# Nanobody substitutions against a molybdopterin synthase subunit

Target, a bacterial molybdopterin synthase sulfur carrier subunit: MITVHIKLFALGRELIGTGELDWNCPEGTTVETLLKQLKNEYPRFAELTSFLTAVNMEYVEPNTALKDGDEVAIIPPVSGG

Starting nanobody: QVQLVESGGGLVRPGGSLRLSCAASGSTFRFFLMGWYRQAPGKQRELVARISPGGRADYADSVKGRFTISRDNAKNAVYLQMNSLKPEDTAVYYCNALNLRDPAAEYWGQGTQVTVSS

The modelled site includes target strand residues K7, F9, L52, E71 and I75, with loop residues M57, Y59 and V78. Numbering is sequential along each chain, not an antibody scheme.

Every structure and outcome here is computed, not measured. All substitutions are in the binder. Each mutant is built on the running best, initially the starting nanobody, and replaces it only by ranking better.

## 1. R56K+L100E

R56 in CDR2 lies against target Y59 and hydrogen-bonds to its backbone; L100 in CDR3 touches target F9, M57 and I75. The mutant ranks far worse, with no reliable pose. Placing a charge among greasy side chains is probably costly, though R56K may contribute.

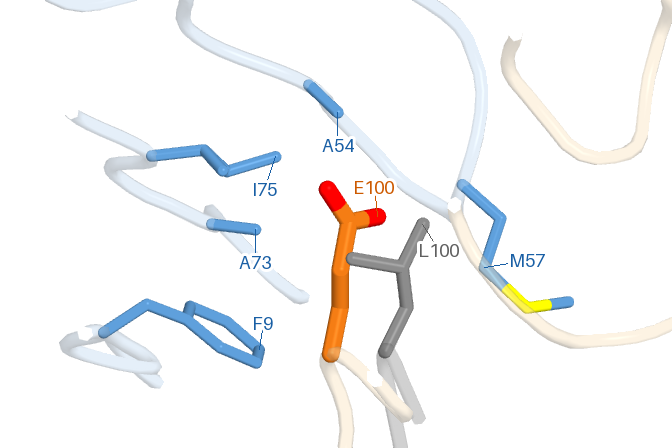
L100E overlaid on the earlier pose near target F9, M57 and I75, with the old side chain gray, the new one orange and target residues blue. Throughout, dashed lines are the polar contacts of just the one model drawn; only those that persist from model to model count as bonds in the text.

## 2. N99E

N99 in CDR3 only grazes target F9. Glutamate gives a poorer predicted binder whose placement is uncertain. So faint a contact does not explain the loss.

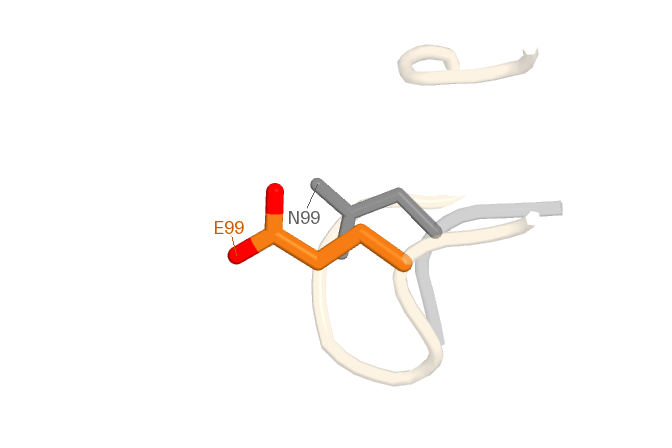
N99E, with no target residue close enough to draw.

## 3. R50F+R101V

R50 in CDR2 rests on target L52 and hydrogen-bonds to the backbone of target I75 and P76. R101 in CDR3 touches target M57 and forms a salt bridge with target E71. The pair is computed to be strongly unfavorable, leaving no dependable pose. Neither new side chain can supply those polar bonds, so either could be responsible.

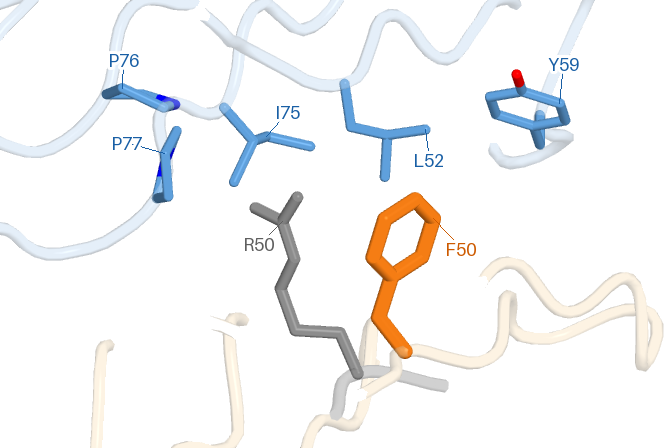
R50F beside target L52, I75 and P76.

## 4. L100E+P103F

L100 meets target F9, M57 and I75, while P103 in CDR3 sits against target K7, F9, G19 and E20. This mutant is a much poorer predicted binder and cannot be placed reliably. It shares L100E with mutant 1, casting suspicion on the glutamate without isolating it.

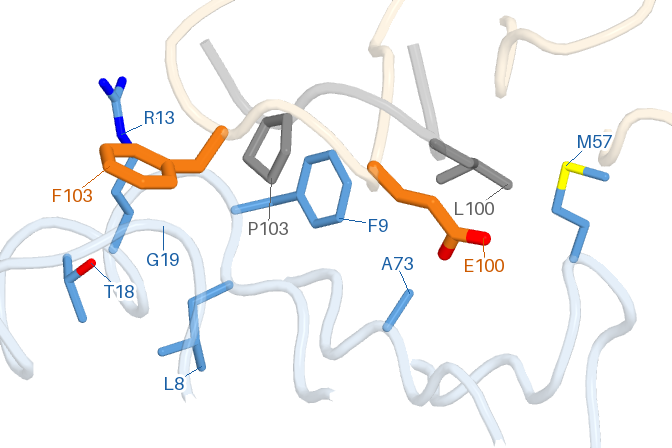
L100E+P103F overlaid on the earlier pose near target F9, R13 and M57.

## 5. N99M

N99, at the edge of target F9, becomes a flexible hydrophobic residue. The change is expected to reduce affinity sharply, and the pose is unresolved. With both glutamate and methionine disfavored, asparagine may help shape CDR3.

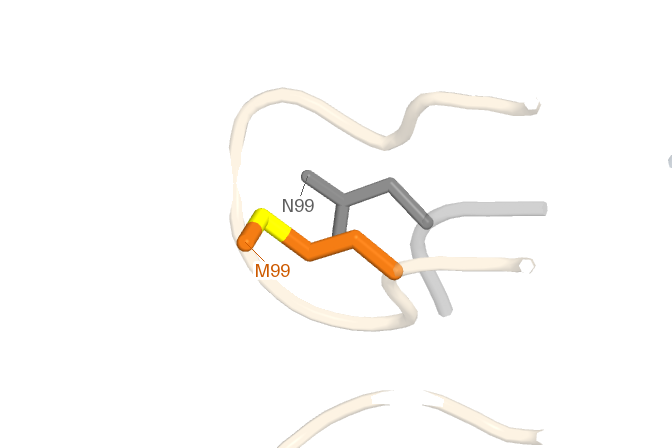
N99M, with no target residue within drawing range.

## 6. R101Y

R101 contacts target M57 and pairs with target E71. With tyrosine the design ranks far worse and has no trustworthy pose. Tyrosine can pack but lacks a positive charge, so the salt bridge may matter in this version of the loop.

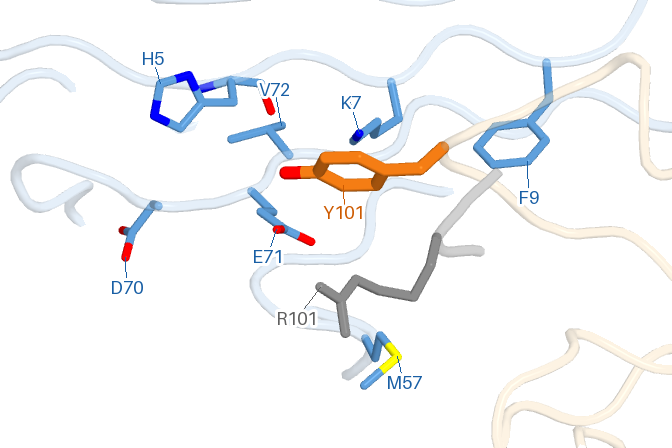
R101Y overlaid on the earlier pose near target K7, M57 and E71.

## 7. L33I+L98K

L33 in CDR1 touches target Y59 and I75; L98 in CDR3 touches target F9 and V78. Together the substitutions are computed to be highly unfavorable, with no clear binding mode. Lysine between nonpolar residues is the likelier problem, but the effects are not separated.

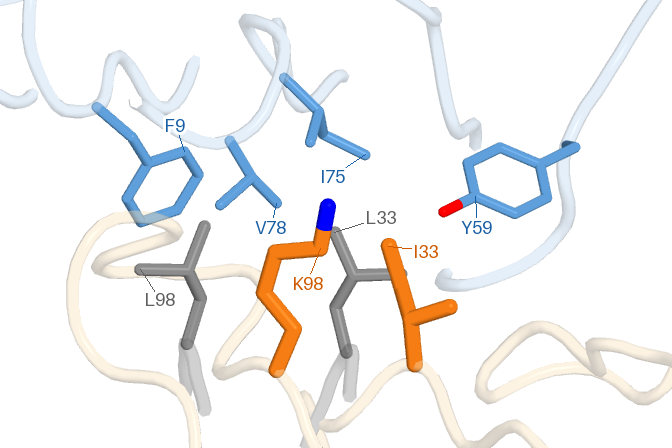
L33I+L98K among target F9, Y59, I75 and V78.

## 8. R56L+R101E

R56 hydrogen-bonds to the backbone of target Y59, and R101 pairs with target E71. A much poorer predicted binder results, its orientation uncertain. Leucine cannot make that hydrogen bond, and glutamate would face a like charge; both may hurt.

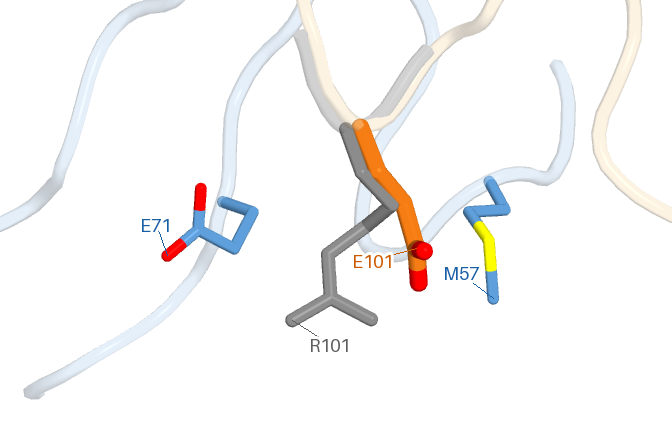
R101E near target M57 and E71.

## 9. P103Q

P103 lies against target K7, F9, G19 and E20. The mutant ranks worse. Q103 still touches target K7 and F9, hydrogen-bonds to the backbone of target L8 and G19, and bonds to target R13 through its own backbone. However, packing against target G19 and E20 disappears, as does binder L100's contact with target I75. Proline's rigidity may be worth more than the added bonds.

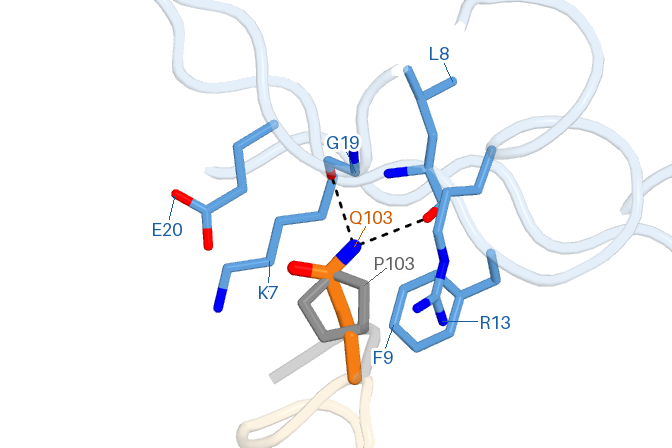
P103Q with target K7, L8, F9, R13, G19 and E20.

## 10. F31G+L100V

F31 in CDR1 covers target M57, which L100 also touches along with target F9 and I75. Shrinking both is expected to reduce affinity greatly, and no convincing pose emerges. The pair plausibly strips too much nonpolar surface from around that methionine.

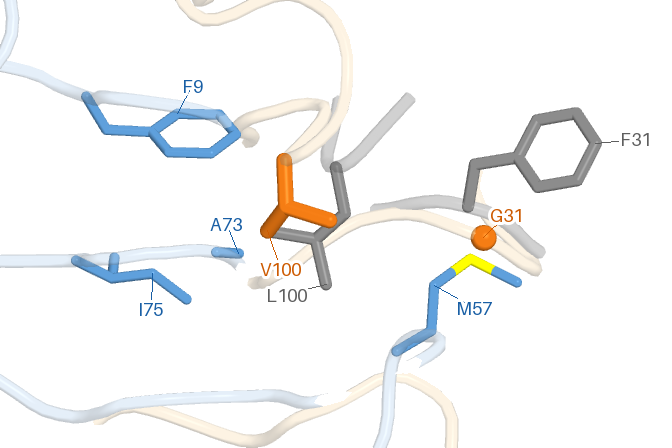
F31G+L100V overlaid on the earlier pose near target F9, M57 and I75.

## 11. F31I+N99L

F31 rests on target M57, and N99 brushes target F9. The mutant ranks far worse, without a settled pose. Replacing N99 was already unfavorable twice, so this says little about isoleucine at 31.

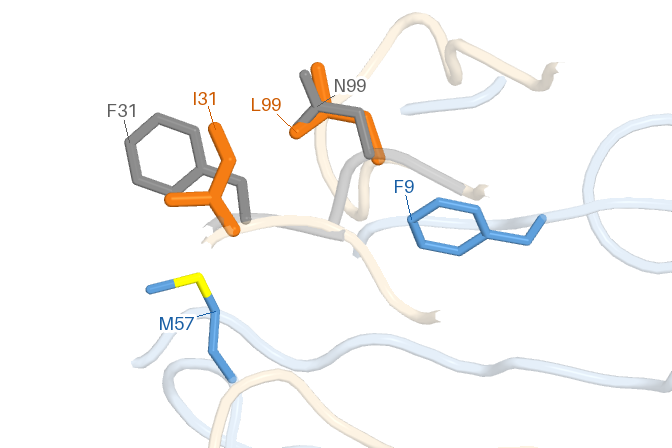
F31I+N99L overlaid on the earlier pose near target F9 and M57.

## 12. L33V

L33 packs against target Y59 and I75. Valine makes a better predicted binder, and this mutant becomes the running best. V33 only skims those two residues, so added contact is not the explanation. The shorter side chain may relieve crowding, or its branching may suit the binder's strand.

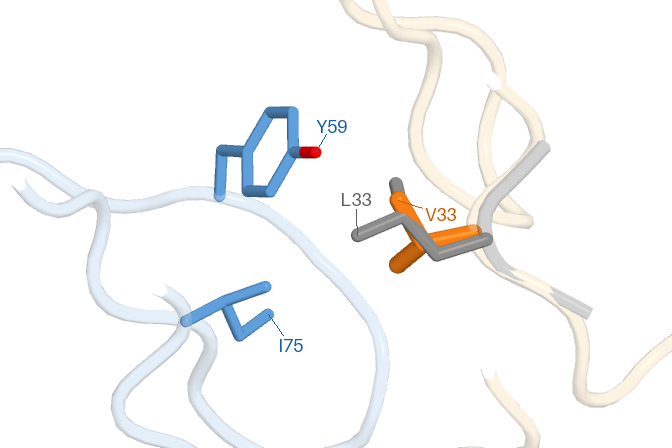
L33V beside target Y59 and I75.

## 13. L98T

In the running best, now carrying L33V, L98 spans target F9 and V78. Threonine is computed to be very unfavorable, and the pose becomes unreliable. Being shorter and polar, it probably cannot cover this hydrophobic surface.

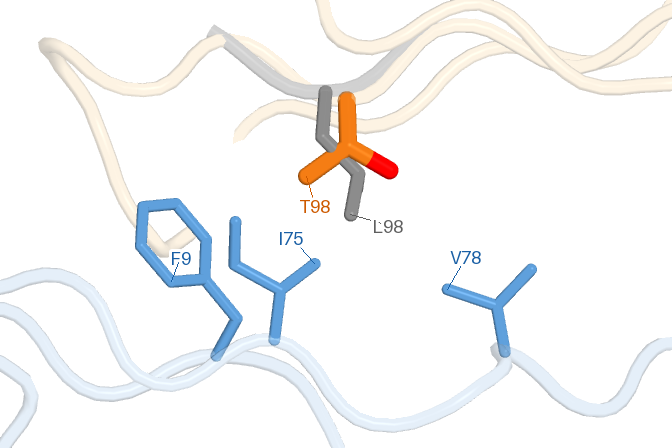
L98T near target F9, I75 and V78.

## 14. F31L+R50Y

F31 contacts target M57, while R50 reaches target L52 and the backbone of target I75 and P76. The result is a far poorer predicted binder with no firm placement. As in mutant 3, a ring may fail to reproduce arginine's hydrogen bonds, though F31L could share the blame.

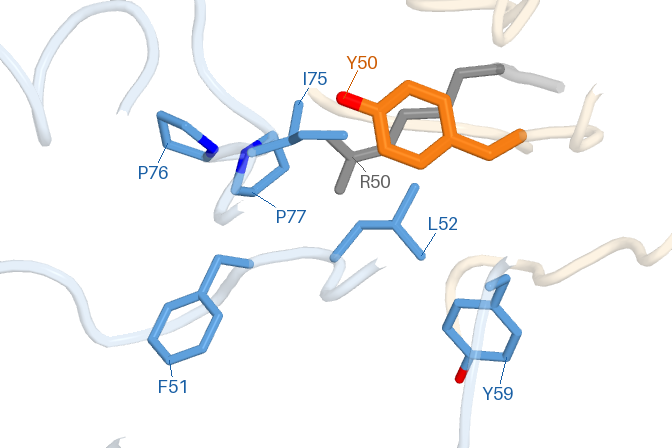
R50Y near target L52, Y59, I75 and P76.

## 15. D102E

D102 in CDR3 has only marginal contact with target F9. Lengthening it by one carbon is expected to reduce affinity. E102 keeps the same charge and faint contact, so the interface offers no explanation.

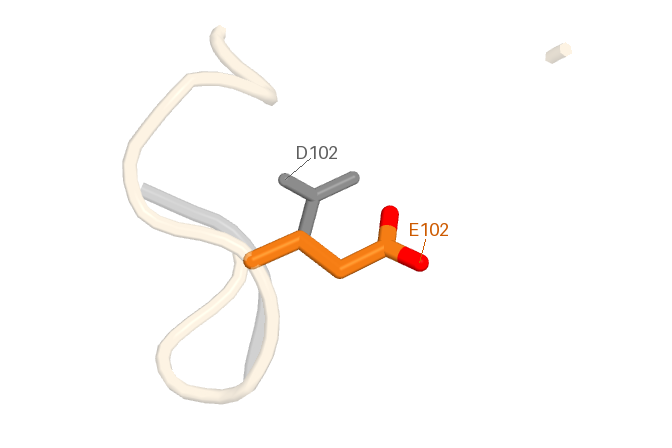
D102E, with no target residue near enough to show.

## 16. L98W+D102L

L98 touches target F9 and V78, and D102 skims target F9. The combination ranks far worse and yields no credible pose. Tryptophan may overfill the space at 98, but removing the aspartate could also disturb the loop.

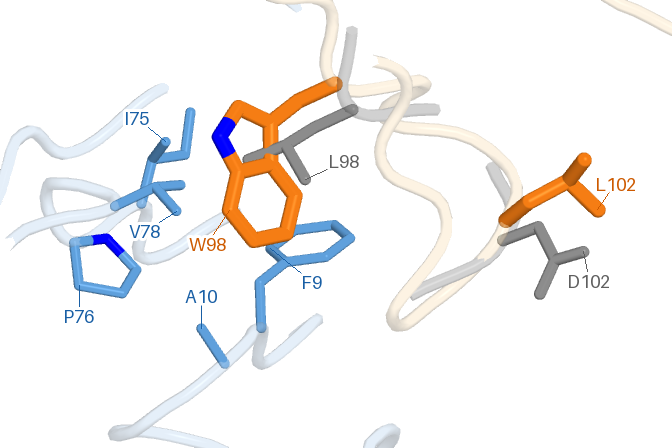
L98W+D102L near target F9, I75 and V78.

## 17. L98A

L98, between target F9 and V78, is cut back to a methyl group. Predicted affinity falls steeply, and the pose is again uncertain. Alongside the threonine, lysine and tryptophan mutants, this suggests a need for a nonpolar side chain of about leucine's size.

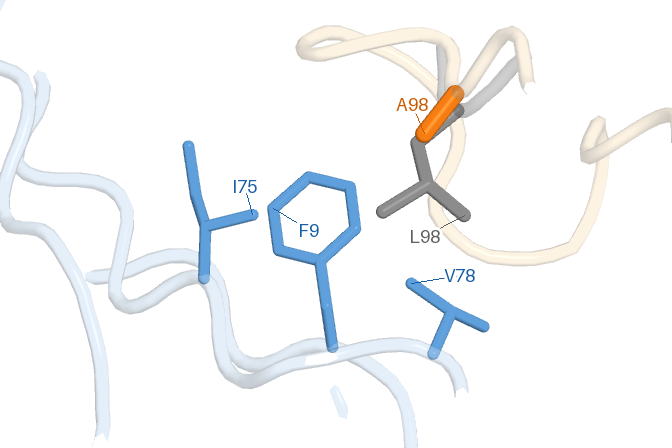
L98A facing target F9, I75 and V78.

## 18. L100W+A104W

L100 began against target F9, M57 and I75, and A104 in CDR3 just reaches target R13. The mutant is a far better predicted binder and becomes the running best.

W100 packs against target K7, A54, N56, M57, E71 and A73, hydrogen-bonds to target E71, and bonds to target K7 through its backbone. W104 covers target R13, T18, G19 and E20. Elsewhere, binder V33 now packs against target I75, and binder G54 gains a backbone hydrogen bond with target M57.

Tryptophan offers a broad ring and a hydrogen-bond donor, which probably suit these mixed polar and nonpolar surfaces. Neither substitution was tried alone, so the credit belongs to the pair.

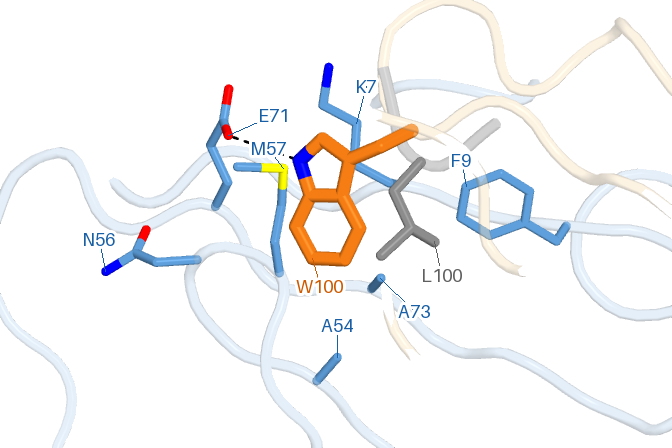
L100W among target K7, F9, A54, N56, M57, E71 and A73.

## The final design

The overall best carries L33V+L100W+A104W. It ranks far better than the start, and its interface is predicted with confidence.

Final sequence: QVQLVESGGGLVRPGGSLRLSCAASGSTFRFFVMGWYRQAPGKQRELVARISPGGRADYADSVKGRFTISRDNAKNAVYLQMNSLKPEDTAVYYCNALNWRDPWAEYWGQGTQVTVSS

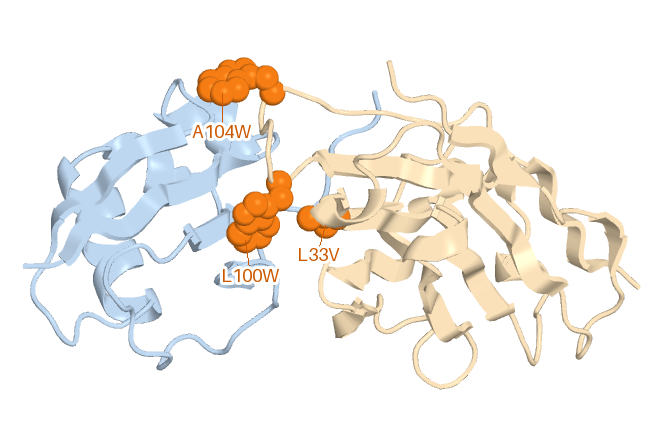
The whole final complex, with the target pale blue, the binder pale orange and the substituted side chains as orange spheres.

## What this target wants

The predictions favor a CDR3 that spreads across the target's strands and neighboring loops. Leucine at binder 98 bridges target F9 and V78, and proline at 103 fits against target K7 and F9. Tryptophans at 100 and 104, favored as a pair, cover the patch around target M57, E71 and A73 and the one around target R13 and T18.

Beyond CDR3, the small hydrophobic V33 is preferred to leucine beside target I75, and framework Y37 and W108 flank target V78. Binder F31 covers target M57, while binder R50 and R56 donate hydrogen bonds to the target backbone. These three seem worth keeping, though they were only changed in combinations.

The predictions argue against shrinking L98, placing charges on the hydrophobic patch around target F9, or trading P103 for extra hydrogen bonds. They also favor leaving binder N99 and D102 alone despite their minimal contacts. Every mutant replacing binder R101 ranks far worse, yet its salt bridge is absent from the final interface, where W100 bonds to target E71. That glutamate appears to want a hydrogen-bond donor, which need not be charged.